Side-chain edits in a nanobody against ribosomal protein uL6

A surface that mixes charged and aromatic side chains with exposed backbone poses a chemical problem: a binder must cover the nonpolar parts while replacing the water it strips from the polar ones. Here that surface belonged to the large ribosomal subunit protein uL6 of Fervidobacterium nodosum, and the binder was a nanobody. All structures and binding outcomes were predictions, with no experimental measurements behind them.

Target sequence: MSRIAKKPIVLPTNVQLSITDSEIKVKGPKGELKLNNHPFVSIKVEGNEVWVTPNLEVAKRKADERKFKAMVGTYWRLIRNMVLGVTEGFKKELEIVGVGYRAQLQGNKLIMNLGYAHQVEFDVPADVKVEVPAPNKIIVSGIDKQRVGQVAADIRKWREPNPYSGKGIKYVDEVLKLKEGKKA

Starting nanobody: EVQLVESGGGLVQPGGSLRLSCAASGFSLSSSPFIGWVRRAPGKGEELVARILTGARATSYADSVKGRFTISADISKNTAYLQMNSLRVEDTAVYYCAREAEGNSGDEPYFDYWGQGTLVTVSS

The two are predicted to dock like this:
Amino acid sequence: MSRIAKKPIVLPTNVQLSITDSEIKVKGPKGELKLNNHPFVSIKVEGNEVWVTPNLEVAKRKADERKFKAMVGTYWRLIRNMVLGVTEGFKKELEIVGVGYRAQLQGNKLIMNLGYAHQVEFDVPADVKVEVPAPNKIIVSGIDKQRVGQVAADIRKWREPNPYSGKGIKYVDEVLKLKEGKKA
Amino acid sequence: EVQLVESGGGLVQPGGSLRLSCAASGFSLSSSPFIGWVRRAPGKGEELVARILTGARATSYADSVKGRFTISADISKNTAYLQMNSLRVEDTAVYYCAREAEGNSGDEPYFDYWGQGTLVTVSS
């Protein structure tokens, strides 16, 4: 067994993984996710174990083992994250720093005041949930780890932390290293 | 090379509609840049009327146009749009499409690439 494929992904009893010619589906209590197949990767289900290995037909014809190992590792993580997502879910927490900076939720829109002349309206995509438990806190959650991360990054991008004052939108676990002695 | 090319301006009566287009080349809207529409009316400075983060449905509008203008982006065509409805005489201006520079640390967006502008005239 290669280092990349030496551990299977163990499916919980409430998760089903199915494979078709073109896609991989993972269904669990929180929903269903899909992933397109990749020619470099072979995926097999044995009982409750999912094995992600190189596709031997393609690997034998090509000498570049690095590309196959990289794609196998990528798909292992993607499938694992799909299993975690449909069972536990993912979330990202953001903190808004700055006097007068705030967020509120109005229907399906995240409304932010970030020091610009005009407020920001962010349409919440259907595949994530956004909560504003306090005016300076935003929580993005959902079953798709990549989508949760992307939506959180898009929100943060509207006002990234200022490198001198630290004002802006940061991840709650983000450590800011502020510059000294410079004025904006 | 980065280019932004506006089109769709023209003469329209008050209450009418126009759709401006901004075709981008030299970069992809799929990379989630900020695109803005800035207008300059005779005798006035520049006014940022709308901004969009093109990879998301997130926008900001000036109060003067909110509810009447809609900014959007079509990633597959690498093009941003400004739908202008209920046009008023005071909307008469040259409209510029612009890309926001990365690392904006000021109170207002800074734009590093600009189109040549398209004239919108609202007149009866």

Numbering ran sequentially along each chain and followed no antibody scheme. Every edit was made to the binder, on the best design so far, called the baseline.

Trial 1 made T59R in CDR2, where threonine formed a backbone-to-backbone hydrogen bond with target E121. Given T59R, the variant was expected to roughly equal the baseline in binding, and it was set aside. Arginine kept that bond and added a salt bridge to target D123. Binder F34, L53 and A56 each lost some packing, which may have offset the gains.

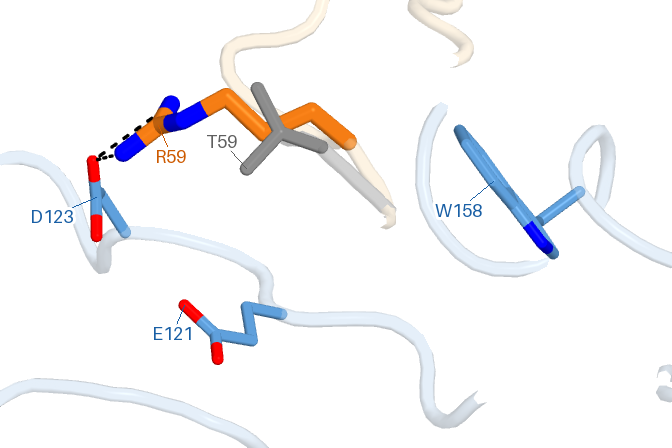
T59R, with the old side chain in gray, the new one in orange and target E121, D123 and W158 in blue. The close-ups each come from a single predicted structure, whose polar contacts are dashed; some don't hold up in repeat predictions, and the text doesn't count them.

Trial 2 made R51I in CDR2, where arginine lay against target W158. When R51I was applied, binding was predicted to weaken sharply. The nanobody could no longer be placed reliably. Arginine can lay its long chain and flat cationic tip against an indole ring, which a short, branched isoleucine probably could not reproduce.

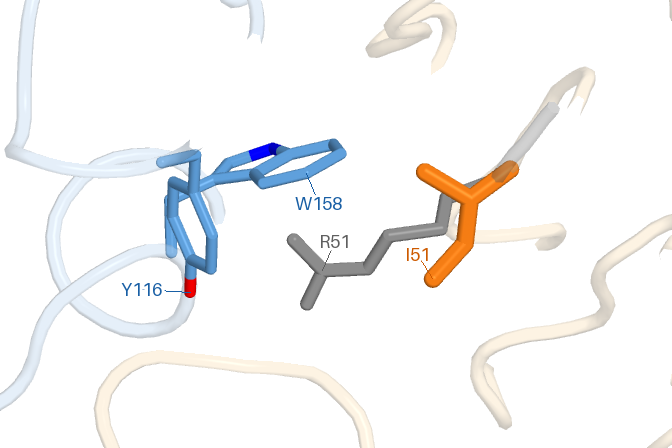
R51I with target Y116, H118 and W158.

Trial 3 made S32F+G106W. The backbones of S32 in CDR1 and G106 in CDR3 had hydrogen-bonded to target K157 and R159, respectively. Benchmarked against the baseline, the variant ranked far lower for predicted binding. No dependable pose emerged. Either large ring might have displaced its loop, but their effects were not separated.

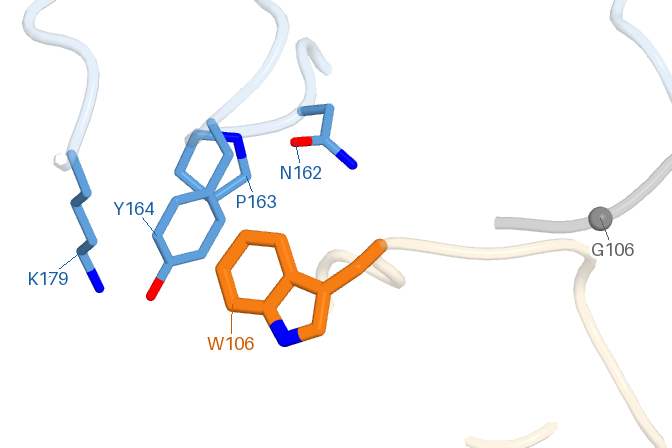
G106W with target N162, P163 and Y164, the old binder overlaid on the new pose.

Trial 4 made G55F at a CDR2 glycine that only grazed target D154. Introduced into this binder, G55F was a large setback for modelled binding. The resulting placement was uncertain. The loop may have needed glycine's backbone freedom, or lacked room for a ring.

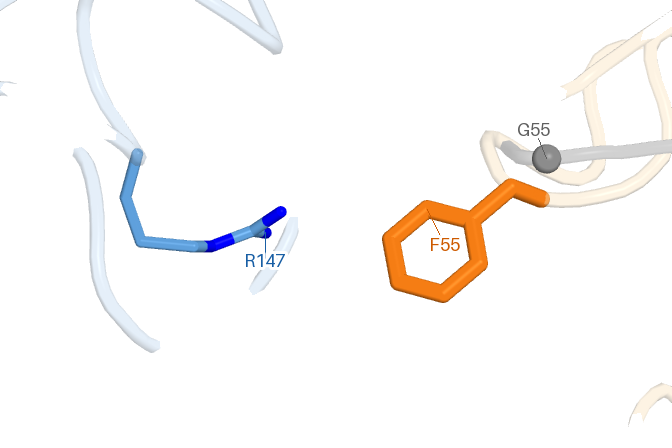
G55F with target R147.

Trial 5 made F34Y in CDR1, where phenylalanine rested on target K157 and W158. Per the model, binding moved neither clearly up nor down, and the baseline stood. The pose changed, however: Y34 hydrogen-bonded to the backbone of target V10 and lay against V10, W76 and R80. The tie therefore said little about tyrosine at the original site.

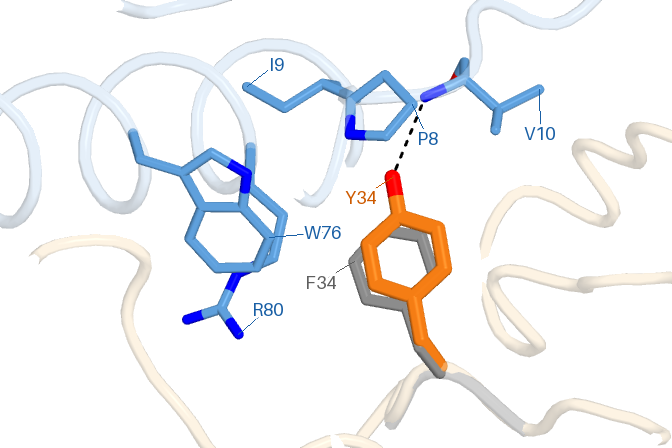
F34Y with target V10, W76 and R80, the old binder overlaid on the new pose.

Trial 6 made P33D at a CDR1 proline in marginal contact with target K157. Given P33D, the variant was expected to fall far short of the baseline in binding. Although an acid might pair with lysine, no convincing complex resulted. Proline may have helped to shape the loop.

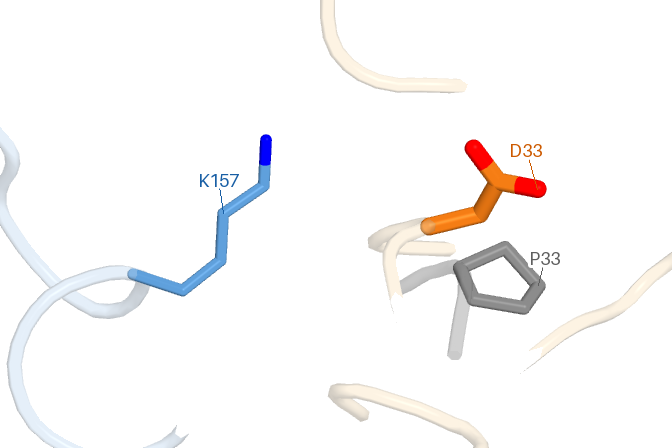
P33D with target K157.

Trial 7 made R51Y+N104A, replacing the arginine against target W158 and a CDR3 asparagine that brushed target Y116. When both were applied, binding was predicted to weaken greatly. The pose was too uncertain to assign contacts, and this trial alone could not apportion the loss.

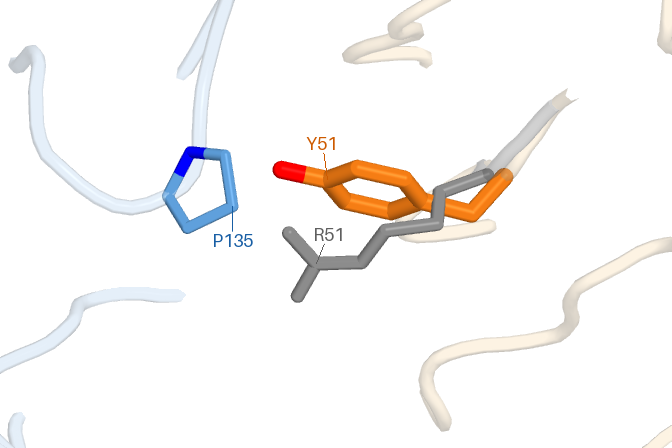
R51Y with target P135, the old binder overlaid on the new pose.

Trial 8 made R51Y alone, again removing the arginine beside target W158. Benchmarked against the baseline, this variant ranked far lower for computed binding. It too lacked a reliable pose, so R51Y was sufficient for a loss like the preceding one. Apparently neither an aromatic nor an aliphatic group could replace arginine's reach and charge.

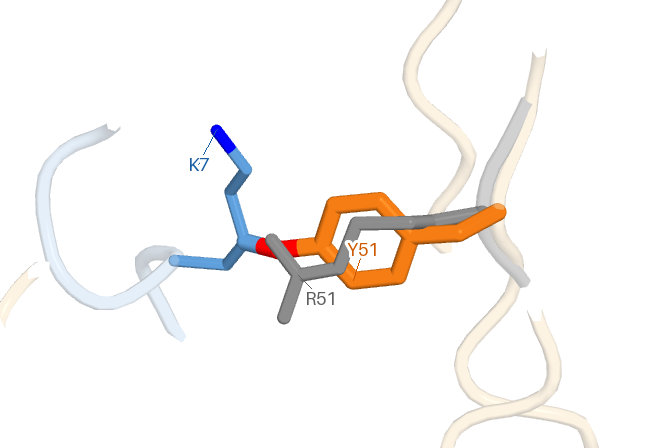
R51Y with target K7, the old binder overlaid on the new pose.

Trial 9 made A58I in CDR2, where alanine touched target F122 and W158. Introduced into this binder, A58I was a predicted improvement for binding and entered the baseline. Isoleucine kept both contacts and also reached target D154 and I155, probably filling a hydrophobic recess between strand and helix. Elsewhere, binder R51 met target Y116 and binder D107 formed a salt bridge with target R159. Binder A56 left target F122, and binder R57 lost its backbone bond to target D123.

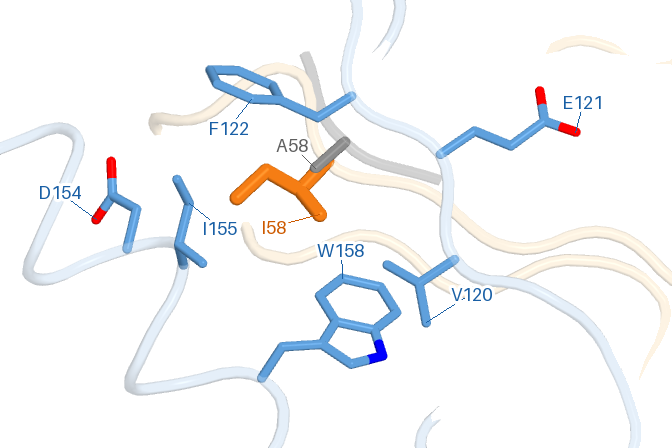
A58I with target F122, D154, I155 and W158.

Trial 10 made P109Y at a CDR3 proline that by then only skimmed target Y116. Per the model, binding moved steeply downward relative to the baseline. No trustworthy pose remained. Tyrosine may have been too bulky, or the loop may have depended on proline's rigidity.

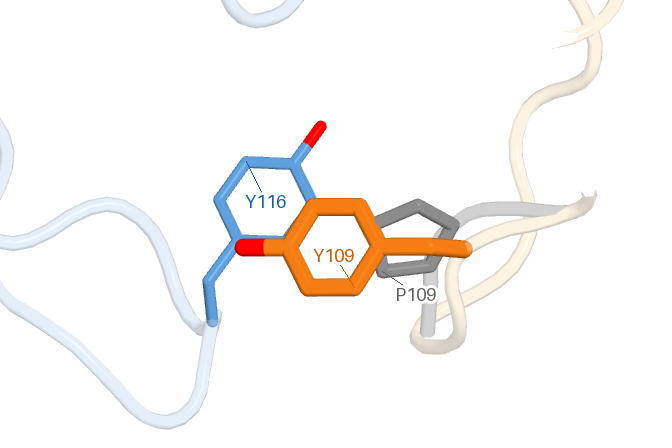
P109Y with target Y116.

Trial 11 made T59R again, now beside I58, with threonine still bonded to the backbone of target E121. Given T59R, the variant was expected to surpass the baseline in binding, and it was carried forward. Arginine again kept the backbone bond and formed a salt bridge with target D123, this time without losses elsewhere. I58 may have steadied the loop enough for the charge pair to pay off.

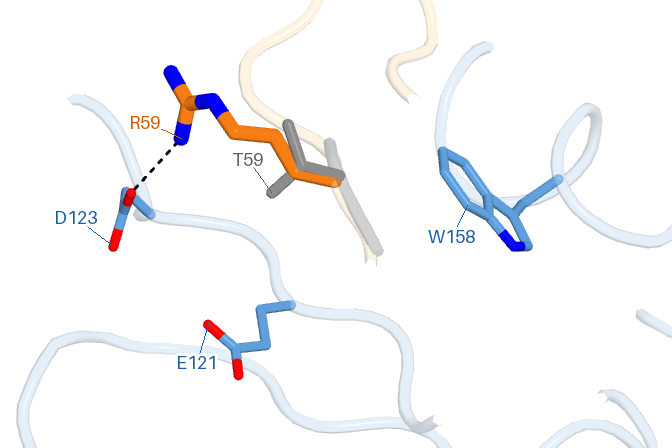
T59R with target E121, D123 and W158.

Trial 12 made F34Q, removing the ring that lay on target K157 and W158. When F34Q was applied, binding was predicted to weaken. Glutamine retained only the W158 contact, although binder R57 and S60 gained contacts. A polar amide was perhaps costly to shield from water beside the indole.

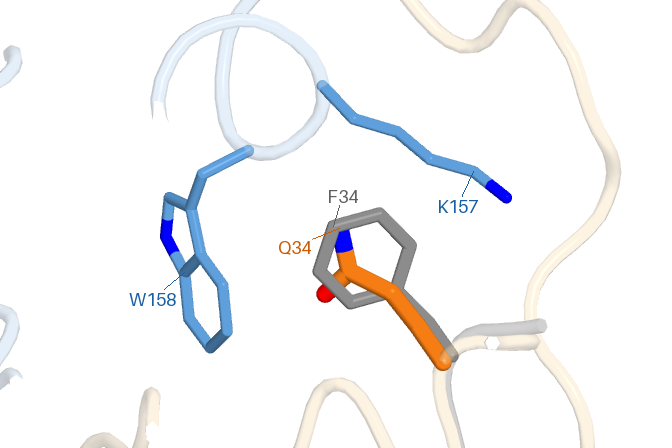
F34Q with target K157 and W158.

Trial 13 made R59D+G106Q. Binder R59 had engaged target E121 through the backbone and D123 by charge, while the G106 backbone had bonded to target R159. Benchmarked against the baseline, the variant ranked far lower for predicted binding. Its placement was unreliable. Aspartate plausibly repelled the acidic strand, and glutamine may have distorted CDR3, but neither was tested alone.

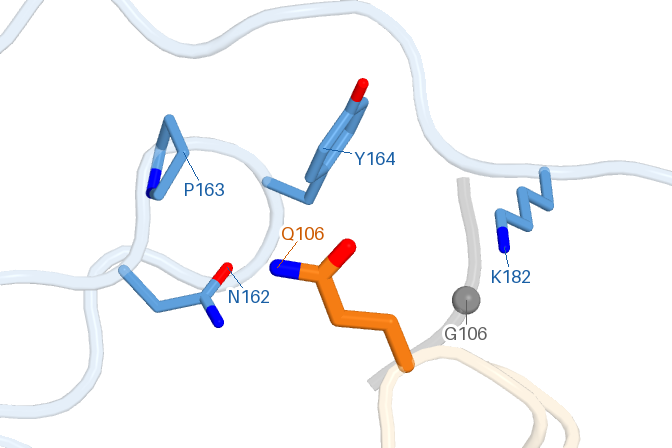
G106Q with target N162, P163 and Y164, the old binder overlaid on the new pose.

Trial 14 made F34V+S105H. Binder F34 had rested on target K157 and W158, and the backbone of S105 in CDR3 had hydrogen-bonded to target R159. Introduced together, the edits were a slight improvement for modelled binding, and both joined the baseline. V34 made no persistent target contact, whereas H105 settled against target N162 and P163, and binder R57 against target D123. The new packing may have outweighed the lost ring, although neither edit could be credited separately.

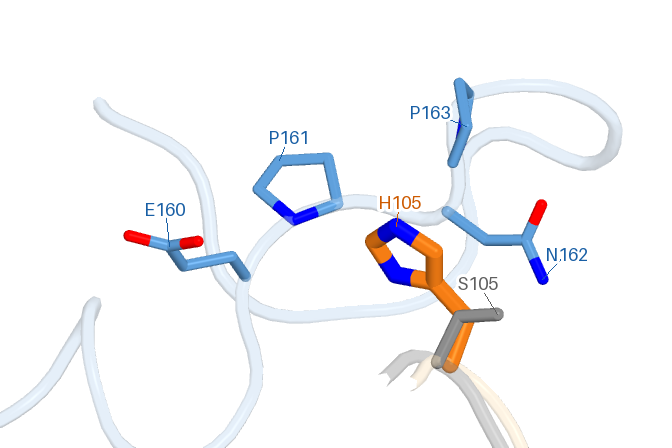
S105H with target E160, P161, N162 and P163.

Trial 15 made S32N+P33W in CDR1, where the serine backbone bonded to target K157 and the proline lightly touched the same residue. Per the model, binding moved downward. N32 hydrogen-bonded to target D154, while W33 found no stable partner. Binder S60 and N104 gained hydrogen bonds, but binder S31 lost its bond to target K157, and H105 left target N162 and P163. These losses in both CDR1 and CDR3 suggested a small, unfavorable shift across the interface.

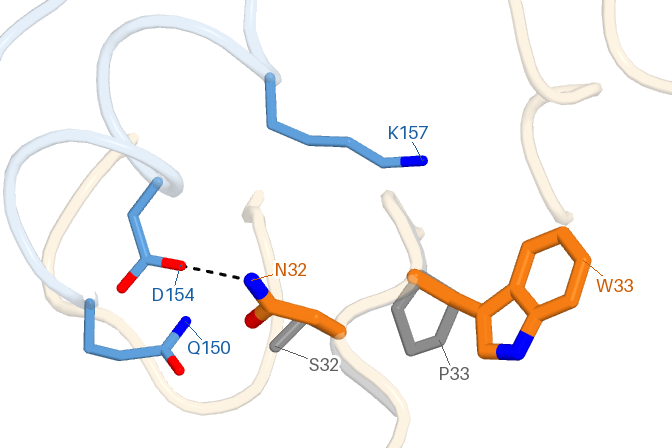
S32N+P33W with target Q150, D154 and K157.

Trial 16 made I58A+D107S. Binder I58 had contacted target F122, D154, I155 and W158, while D107 in CDR3 had touched target G115 and formed a salt bridge with R159. Given both edits, the variant was expected to fall far short of the baseline in binding. A58 reached only F122 and W158, and S107 scarcely met the target. The salt bridge from binder K66 to target E121 also disappeared. In light of trial 9, emptying the recess probably contributed, though the share due to D107S was unresolved.

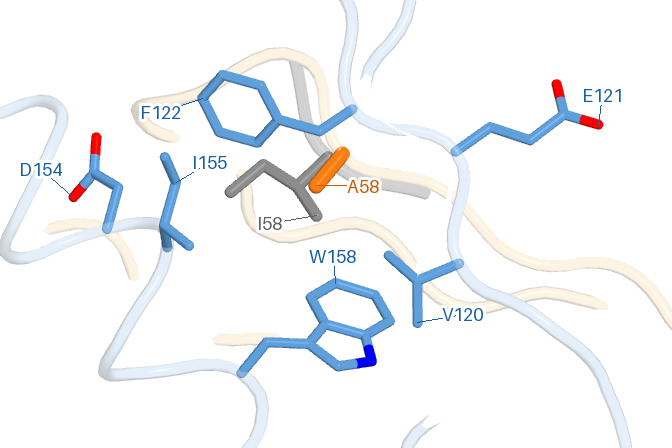
I58A with target F122, D154, I155 and W158.

Trial 17 made R59Y+D107I, replacing the residues that formed salt bridges with target D123 and R159, respectively. When both were applied, binding was predicted to persist about unchanged, and the baseline was retained. Y59 kept the backbone bond to target E121, lay along E121 and D123, and hydrogen-bonded to D123. I107 made only glancing contact. Binder R57 gained a salt bridge to target D123, and binder V34 and R51 gained packing, so other interactions may have compensated for the lost charge pairs.

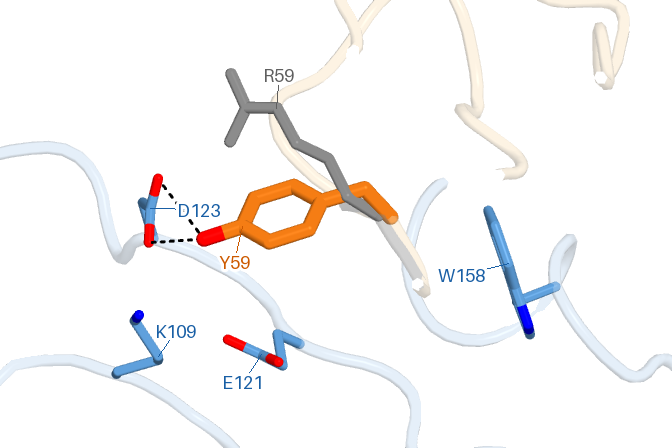
R59Y with target K109, E121, D123 and W158.

Trial 18 made R51I on the updated baseline, where arginine still lay against target W158. Benchmarked against that baseline, the variant ranked far lower for computed binding. As in trial 2, no credible pose was found, suggesting that the accumulated edits had not relieved the dependence on arginine.

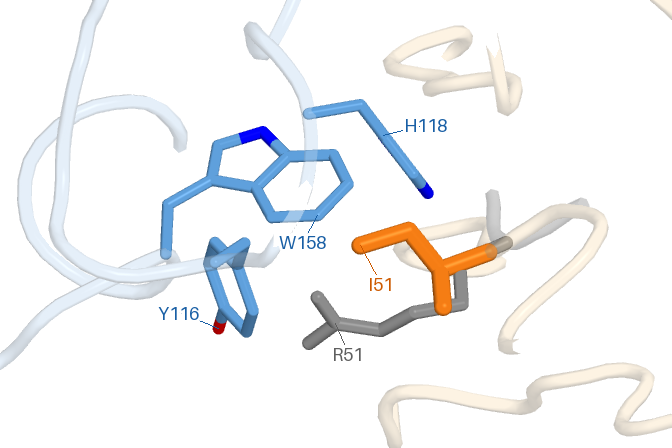
R51I with target Y116, H118 and W158.

The best design overall was that of trial 14, carrying F34V+A58I+T59R+S105H. It was predicted to bind far better than the starting nanobody, through a confidently modelled interface.

Final nanobody: EVQLVESGGGLVQPGGSLRLSCAASGFSLSSSPVIGWVRRAPGKGEELVARILTGARIRSYADSVKGRFTISADISKNTAYLQMNSLRVEDTAVYYCAREAEGNHGDEPYFDYWGQGTLVTVSS

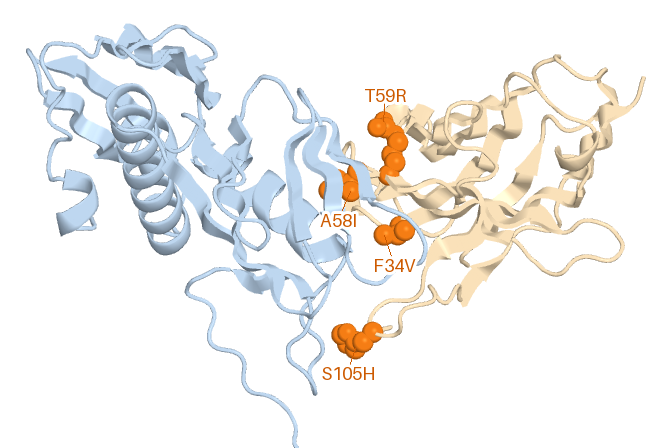
The final complex, with the target in pale blue, the binder in pale orange and the side chains that differ from the start as orange spheres.

The predictions favored a binder whose CDR2 surrounded target W158 with arginine at 51, leucine at 53 and a branched hydrophobic side chain at 58 large enough to reach target I155. Binder positions 57 and 59 paired through their backbones with the target strand at D123 and E121. With I58 present, position 59 favored a side chain able to engage target D123: arginine or, in one paired trial, tyrosine. Around this core, the backbones of binder S31 and S32 held target K157, binder G106 and D107 engaged target R159, and binder H105 covered target N162 and P163. The nanobody framework contributed A62 against target H118 and K66 paired with target E121.

The predictions disfavored isoleucine or tyrosine at binder position 51 and glutamine at 34, as well as the paired edits that shrank 58 or placed an acid at 59. Every variant that replaced binder P33, G55, G106 or P109 also fared worse, although some carried a second edit. The modelled results thus favored keeping these loop glycines and prolines, even where they hardly touched the target.